# A nanobody against a Streptomyces DUF5133 protein

The nanobody covered a mostly helical face of a DUF5133 domain-containing protein from Streptomyces, where hydrophobic side chains lay among charged ones, beside a short loop.

Target sequence: MLIPHPAILRGLVEEYEALMAHKGDGPDAGRRRELRVQDLAYTLCVSTGTREVEKALARARDLLTAAREPAGVA

Starting nanobody: QVQLQESGGGLVQAGGSLRLSCAASGSLSDFFEMGWYRQAPGKLRELVAAITSGGSPNYADSVKGRFTISRDNAKNTVYLQMNSLKAEDTAVYYCNAKSFRDFLIYDYWGQGTQVTVSS

A model of the two together, with the target as the first chain:
């Protein structure tokens, strides 16, 4: 299993969380939100080696906590 | 198989309050979002409120300030506290839960509970 770069993983978690906080406007907003949830959840699951988005998020947060920021070196 | 069981609906006077509950049972995954939709006769089903597993709620504009959604993740249960009820809130209220499992989104729905607000 490949372990994703922390910056990429952080971006995925942040985008997912922002999407989930968005209420959406108009009759199509819910459908568009659901499609984006599917894409992000898929990517999170693949990136963390999980099959459920809640497990993907938990693992991602653990990996980010365990990893040092690549600042200064990266 | 996931089953959603609503409770707490009924008849209430305008200005009154009700609390809806919905518990999920069966072969469960973690739900990334649970919530409530409603449908009045002749109208499309509409979102009332939803809440993420992390506790971030969102509300339809028509219920903001009057309704409060909450959830207990350990029990896979979502609640809707409905205050200051109006006749326009009369509808069948459906519980919804969403999971992402094995690379697909699954939507689960309850059978609905009637809320009737009389003057």
């Amino acid at each position: 299993m490949l372990i994703p770069h922390p910056a990429i993983l952080r971006g995925l978690v942040e985008e997912y969380e922002a999407l989930m906080a968005h209420k959406g406007d108009g009759p199509d907003a819910g459908r568009r939100r659901e499609l984006r949830v599917q894409d992000l959840a898929y990517t999170l699951c693949v990136s963390t080696g999980t099959r459920e988005v809640e497990k993907a998020l938990a693992r991602a947060r653990d990996l980010l906590t365990a990893a040092r920021e690549p600042a200064g070196v990266a | 198989q996931v089953q959603l069981q609503e409770s707490g609906g009924g008849l209430v006077q305008a200005g009154g309050s009700l609390r809806l509950s919905c518990a999920a049972s069966g072969s469960l995954s973690d739900f990334f979002e649970m919530g409530w939709y409603r449908q009045a006769p002749g109208k499309l089903r509409e979102l009332v409120a939803a809440i993420t597993s992390g506790g971030s709620p969102n509300y339809a504009d028509s219920v903001k300030g009057r309704f409060t959604i909450s959830r207990d993740n350990a029990k896979n249960t979502v609640y809707l506290q409905m205050n200051s009820l109006k006749a326009e809130d009369t509808a069948v209220y459906y519980c919804n839960a969403k999971s992402f499992r094995d690379f697909l989104i699954y939507d689960y729905w309850g059978q609905g509970t009637q809320v009737t607000v009389s003057s």

All structures and outcomes here were computational predictions, and none came from an assay. Residues are numbered sequentially along each chain, not by an antibody scheme. Every mutation was in the nanobody, and each mutant was made from and compared with the working design, the best one up to that point.

## CDR3 and the flanking loops

Predicted affinity following Asp102Gly + Ile105Ser turned out lower. Asp102 had formed a salt bridge and a backbone hydrogen bond with target Arg51, while Ile105 had rested against target Gln38. The mutant could not be placed reliably, and losing either the charge or the hydrophobic bulk may have been responsible.

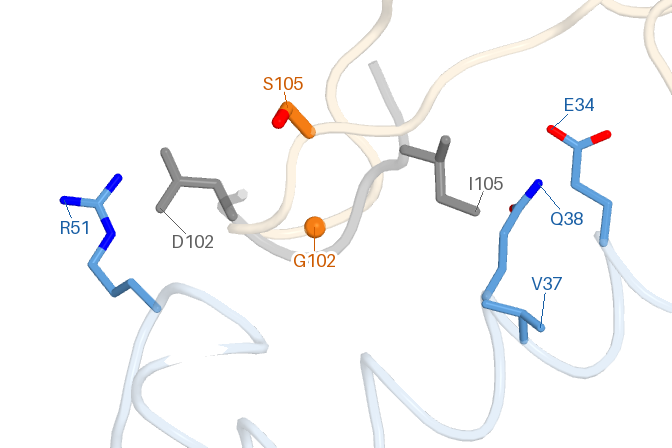
Asp102Gly + Ile105Ser near target Gln38 and Arg51, with old side chains in gray, new ones in orange and target residues in blue. Each close-up shows one of several predicted models, with close polar atoms joined by dashes; the discussion ignores those that don't recur across predictions.

With Asn58Asp swapped in, the nanobody ended up a weaker predicted binder. Asn58, in CDR2, had no consistent contact with the target and the mutant's pose was uncertain, so the contacts did not explain the loss.

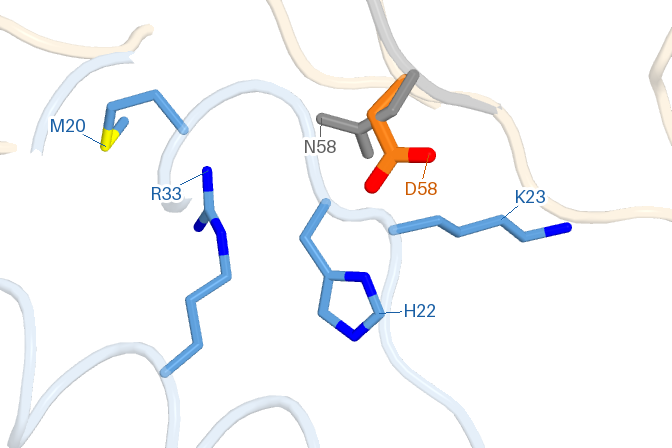
Asn58Asp laid onto the earlier pose, near target Met20, His22 and Lys23.

Between the working design and Ser29Asp + Phe103Ile, the better predicted binder was the working design. Ser29 had only grazed target Glu52, whereas Phe103 had lain against target Tyr42, Cys45 and Val46. No dependable pose emerged, but losing the ring or adding an acid near Glu52 could each have hurt.

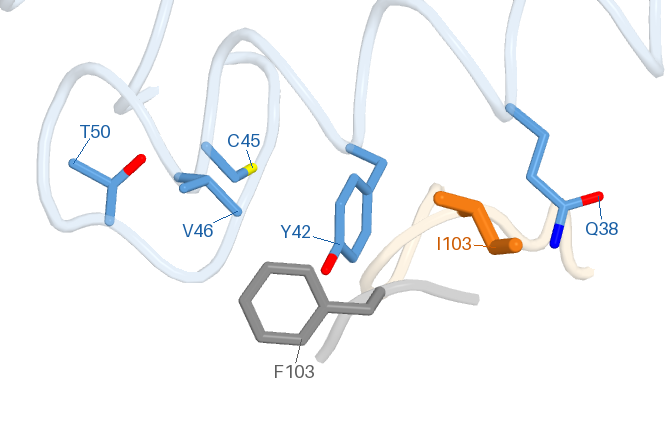
Phe103Ile laid onto the earlier pose, near target Tyr42, Cys45 and Val46.

Modelled affinity after Thr52Met + Phe103Trp was about unchanged, and the working design stayed. Thr52 had touched target Met20. Tryptophan may have preserved aromatic packing near target Tyr42, although the pose was uncertain and the two mutations could have offset each other.

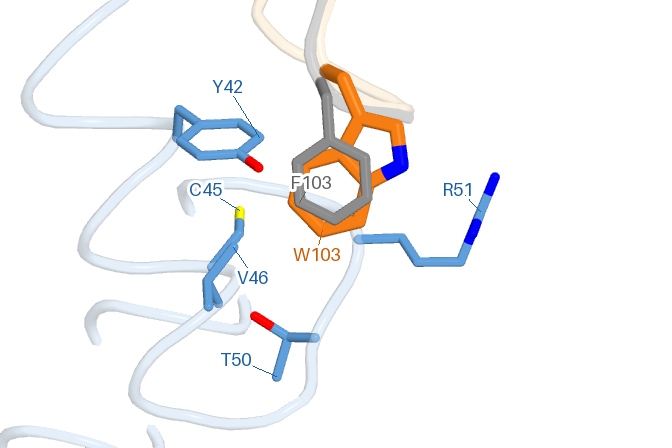
Phe103Trp near target Tyr42, Cys45 and Val46.

Introducing Phe100Asn + Phe103Leu gave a weaker binder in the model. Phe100 had nestled among target Gln38, Ala41, Tyr42, Cys45 and Val53, with a backbone hydrogen bond to Val53. The mutant found no convincing placement, plausibly because it had lost both rings covering this largely hydrophobic patch.

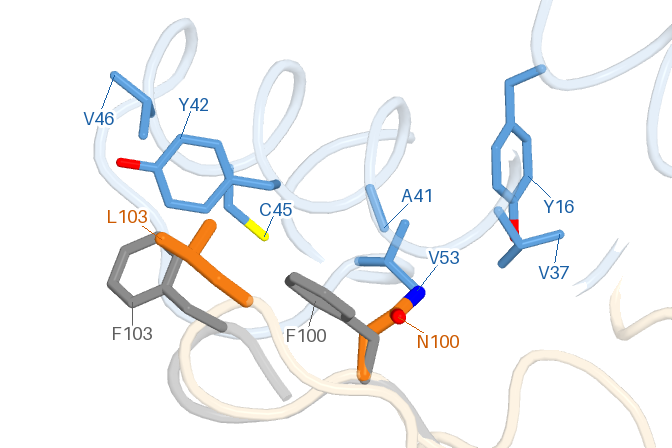
Phe100Asn + Phe103Leu laid onto the earlier pose, near target Ala41, Tyr42, Cys45 and Val53.

Of the working design and the Ile105Val mutant, the former was expected to bind better. Valine is just one methylene smaller, which suggested that packing against target Gln38 needed isoleucine's reach, though the mutant's contacts could not be established.

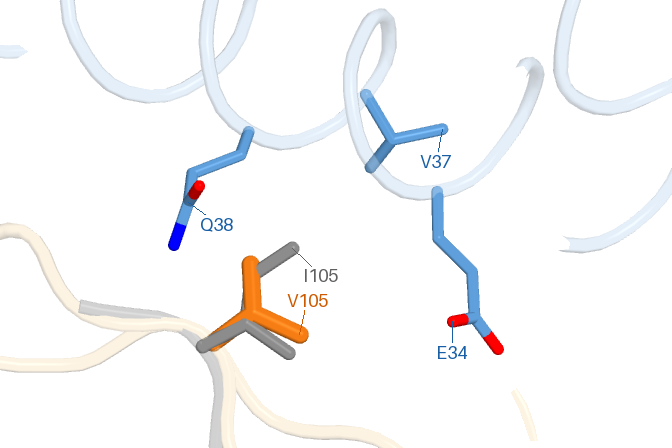
Ile105Val near target Glu34, Val37 and Gln38.

Computed affinity following Asp102Pro + Ile105Val came out lower, with no trustworthy pose. Proline has neither the charge that paired with target Arg51 nor a backbone NH. Ile105Val had already been unfavorable alone, however, so proline's share was unclear.

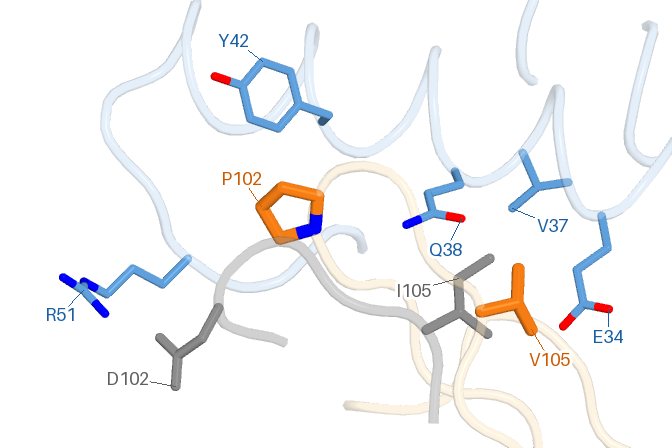
Asp102Pro + Ile105Val laid onto the earlier pose, near target Gln38 and Arg51.

Swapping in Phe100Tyr produced a stronger predicted binder, which became the working design. The ring still packed against target Gln38, Ala41, Cys45 and Val53, and the backbone bond to Val53 held. Tyr100 also hydrogen-bonded to the backbone of target Tyr42, so the hydroxyl probably added a polar anchor without sacrificing the hydrophobic fit.

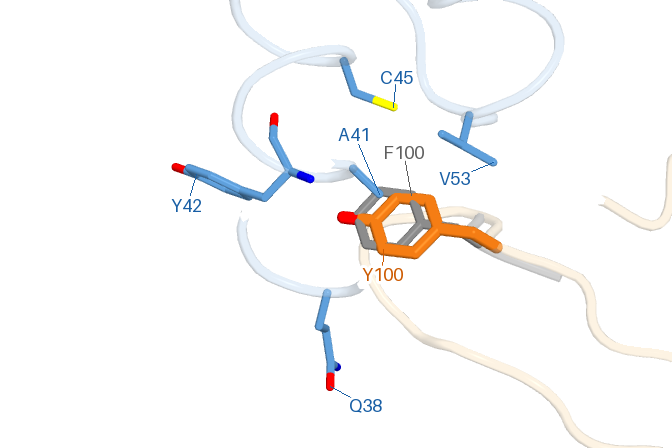
Phe100Tyr among target Gln38, Ala41, Tyr42, Cys45 and Val53.

## The CDR2 rim and the CDR3 core

When Phe31Leu + Gly54Arg was set against the working design, the better predicted binder was the mutant, and both mutations were carried forward. Leu31 only brushed target Glu54, as Phe31 had. Gly54 had made no lasting contact, whereas Arg54 lay against target Arg61 despite their like charges, as arginines can when they stack.

Elsewhere, the nanobody's Asp30 shifted from target Glu54 to Glu52. Tyr100 also reached Glu52, while losing its Gln38 contact and its backbone bond to Val53.

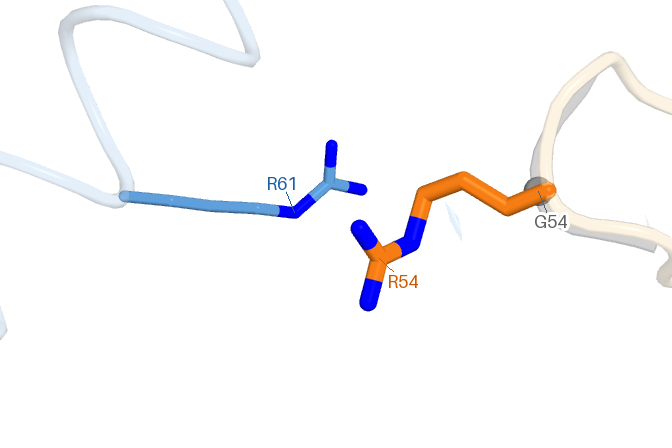
Gly54Arg beside target Arg61.

Predicted affinity following Tyr100Phe + Arg101Lys turned out far lower. Lys101 formed a salt bridge with target Glu52, which Arg101 had only skimmed. Phe100 still packed in the central patch but lost the hydrogen bond to target Tyr42 and its contacts with Glu52 and Val53. This agreed with the earlier benefit of the hydroxyl, though lysine may also have contributed.

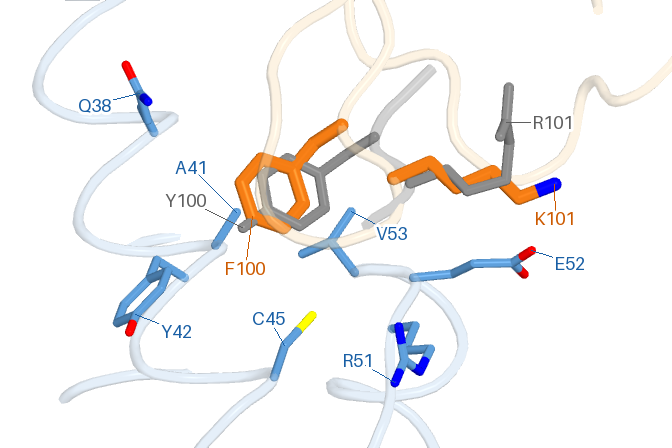
Tyr100Phe + Arg101Lys near target Tyr42, Cys45, Glu52 and Val53.

With Arg54Lys + Phe103Leu in place, the nanobody ended up a much weaker predicted binder with no settled pose. Phe103 had packed against target Tyr42 and Cys45, its backbone bonded to Gln38, and Arg54 had leaned on target Arg61. Both replacements lacked a flat group, and either could have spoiled the packing.

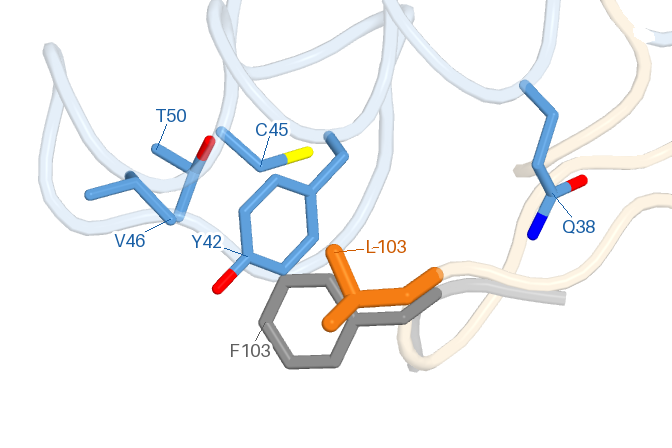
Phe103Leu laid onto the earlier pose, near target Gln38, Tyr42 and Cys45.

Between Ser29Ala + Phe103Glu and the working design, the prediction favored the working design by a wide margin. Ser29 had been marginal, brushing target Glu52 and Glu54. A charge replacing the ring against target Tyr42 and Cys45 seemed the likelier cause, but the mutant could not be positioned with confidence.

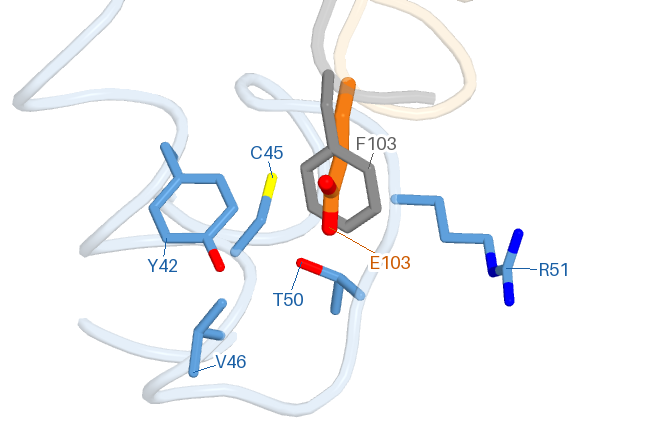
Phe103Glu laid onto the earlier pose, near target Tyr42, Cys45 and Val46.

Modelled affinity after Arg54Gly was lower. The contact with target Arg61 vanished, and glycine offered nothing in its place. Because Leu31 remained, this reversion showed that Arg54 itself helped in the model, despite the neighboring positive charge.

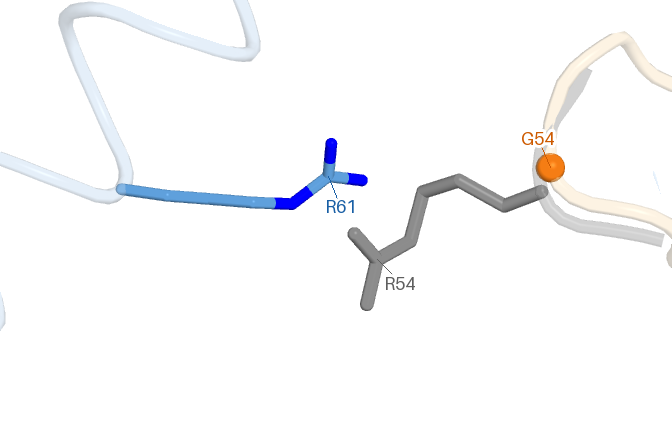
Arg54Gly beside target Arg61.

## Around target Met20 and Gln38

Introducing Asn58Ala + Ile105Ser left a far weaker predicted binder whose placement was unresolved. In the working design, Asn58 hydrogen-bonded to the backbone of target Met20 and touched Ala21 and His22, while Ile105 packed against target Glu34, Val37 and Gln38. The smaller side chains probably weakened both areas, in unknown proportions.

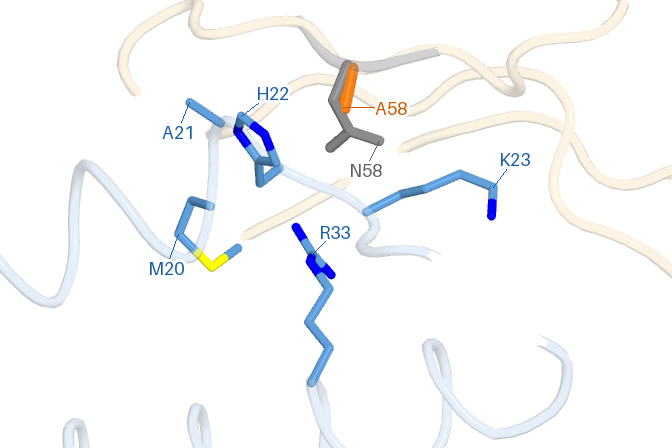
Asn58Ala laid onto the earlier pose, near target Met20, Ala21 and His22.

Of the working design and Ser29Met + Ser56Leu, the working design was expected to bind much better. Met29 lost serine's faint contacts, and the nanobody's Asp30 moved from target Glu52 back to Glu54. Leu56 packed against target Glu17, Met20 and Ala21, where serine had only grazed Ala21. The contacts did not account for so large a drop.

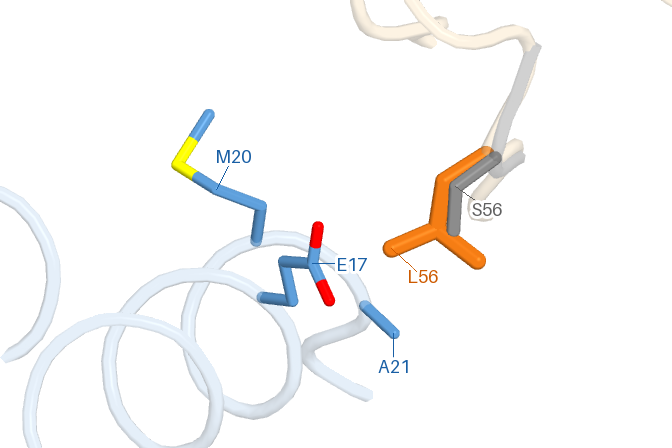
Ser56Leu near target Glu17, Met20 and Ala21.

Computed affinity following Ser56Arg + Asn58Glu came out far lower, and the pose was unreliable. Like aspartate and alanine before it, Glu58 lacked an amide to donate a hydrogen bond to the backbone of target Met20. Arg56 may also have crowded target Ala21.

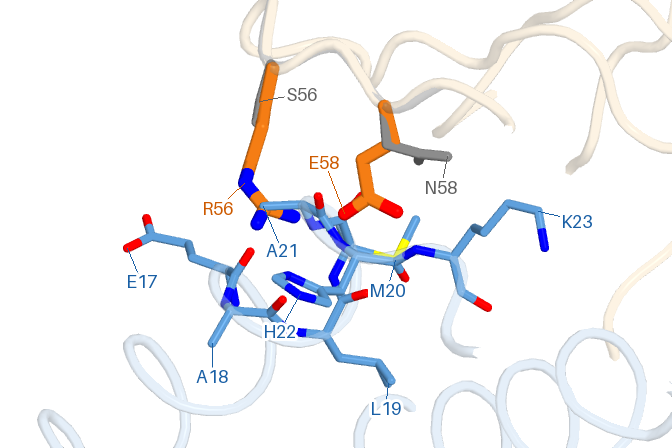
Ser56Arg + Asn58Glu laid onto the earlier pose, near target Glu17, Met20, Ala21 and His22.

Swapping in Phe32Tyr + Thr52Ser gave a stronger predicted binder, which became the working design. Tyr32 kept phenylalanine's packing against target Met20, Val37, Val53 and Glu54, and Ser52 still touched Met20. The contact changes came elsewhere: Arg54 gained a salt bridge with target Glu17, and Tyr100 regained its backbone bond to target Val53. The nanobody's Glu33 left Met20, and Tyr100 left Glu52. A small resettling of the loops may have explained the gain, but neither mutation could be credited alone.

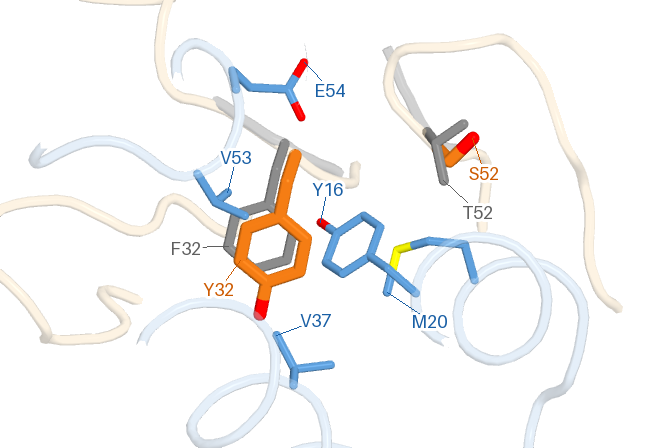
Phe32Tyr + Thr52Ser near target Met20, Val37, Val53 and Glu54.

Between the working design and Asp102Asn + Phe103Ile, the far better predicted binder was the working design. Asparagine could not keep the salt bridge with target Arg51, and isoleucine removed the ring that had rested on target Tyr42. With no credible pose for the mutant, both explanations remained possible.

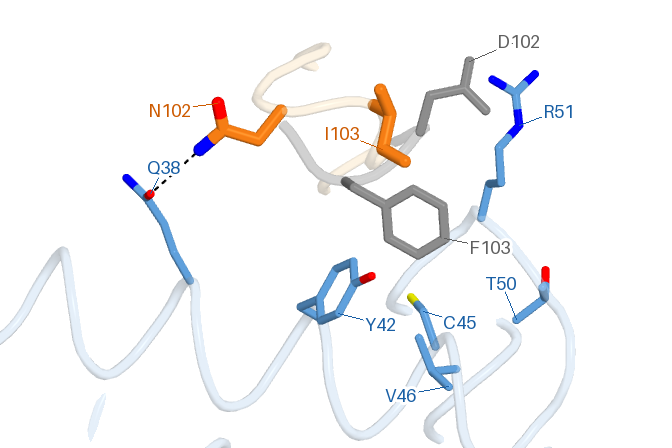
Asp102Asn + Phe103Ile laid onto the earlier pose, near target Gln38, Tyr42 and Arg51.

## The whole interface

The best design carried Phe31Leu + Phe32Tyr + Thr52Ser + Gly54Arg + Phe100Tyr. It was predicted to bind far better than the starting nanobody, with moderate confidence in the modelled interface.

Final nanobody: QVQLQESGGGLVQAGGSLRLSCAASGSLSDLYEMGWYRQAPGKLRELVAAISSRGSPNYADSVKGRFTISRDNAKNTVYLQMNSLKAEDTAVYYCNAKSYRDFLIYDYWGQGTQVTVSS

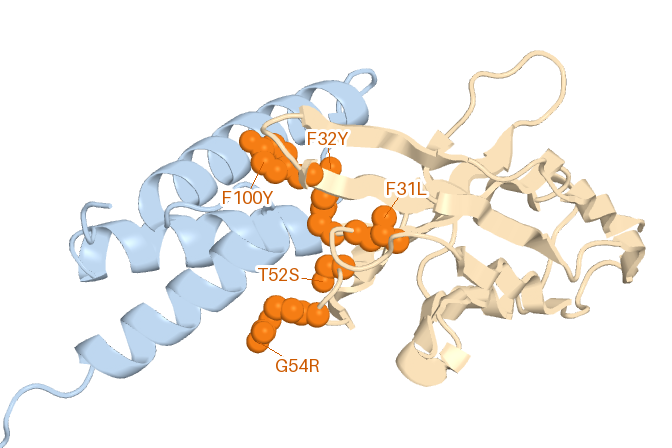
The final complex, with the target in pale blue, the nanobody in pale orange and side chains that differ from the start as orange spheres.

## What the target wanted from a binder

The predictions favored aromatic side chains over the target's hydrophobic center. Nanobody position 100 did best as tyrosine, packing against target Ala41, Cys45 and Val53 while bonding to the Tyr42 backbone. A ring at 32 covered target Met20 and Val37, and another at 103 lay against target Tyr42. Isoleucine at 105 suited the surface around target Val37 and Gln38, where even valine fared worse.

Around this core, the predictions favored Arg54 beside target Glu17 and Arg61, Asn58 at the backbone of target Met20, and Asp102 paired with target Arg51. Serine at 52 and tyrosine at 32 were supported only as a pair.

The changes to avoid were shortening Ile105, replacing Asn58 and removing Arg54, each of which lowered predicted affinity alone. Non-aromatic residues at 103, loss of the acid at 102 and bulky residues at 56 also accompanied losses, though always alongside another mutation. Extra packing or a new salt bridge did not by itself guarantee a better prediction.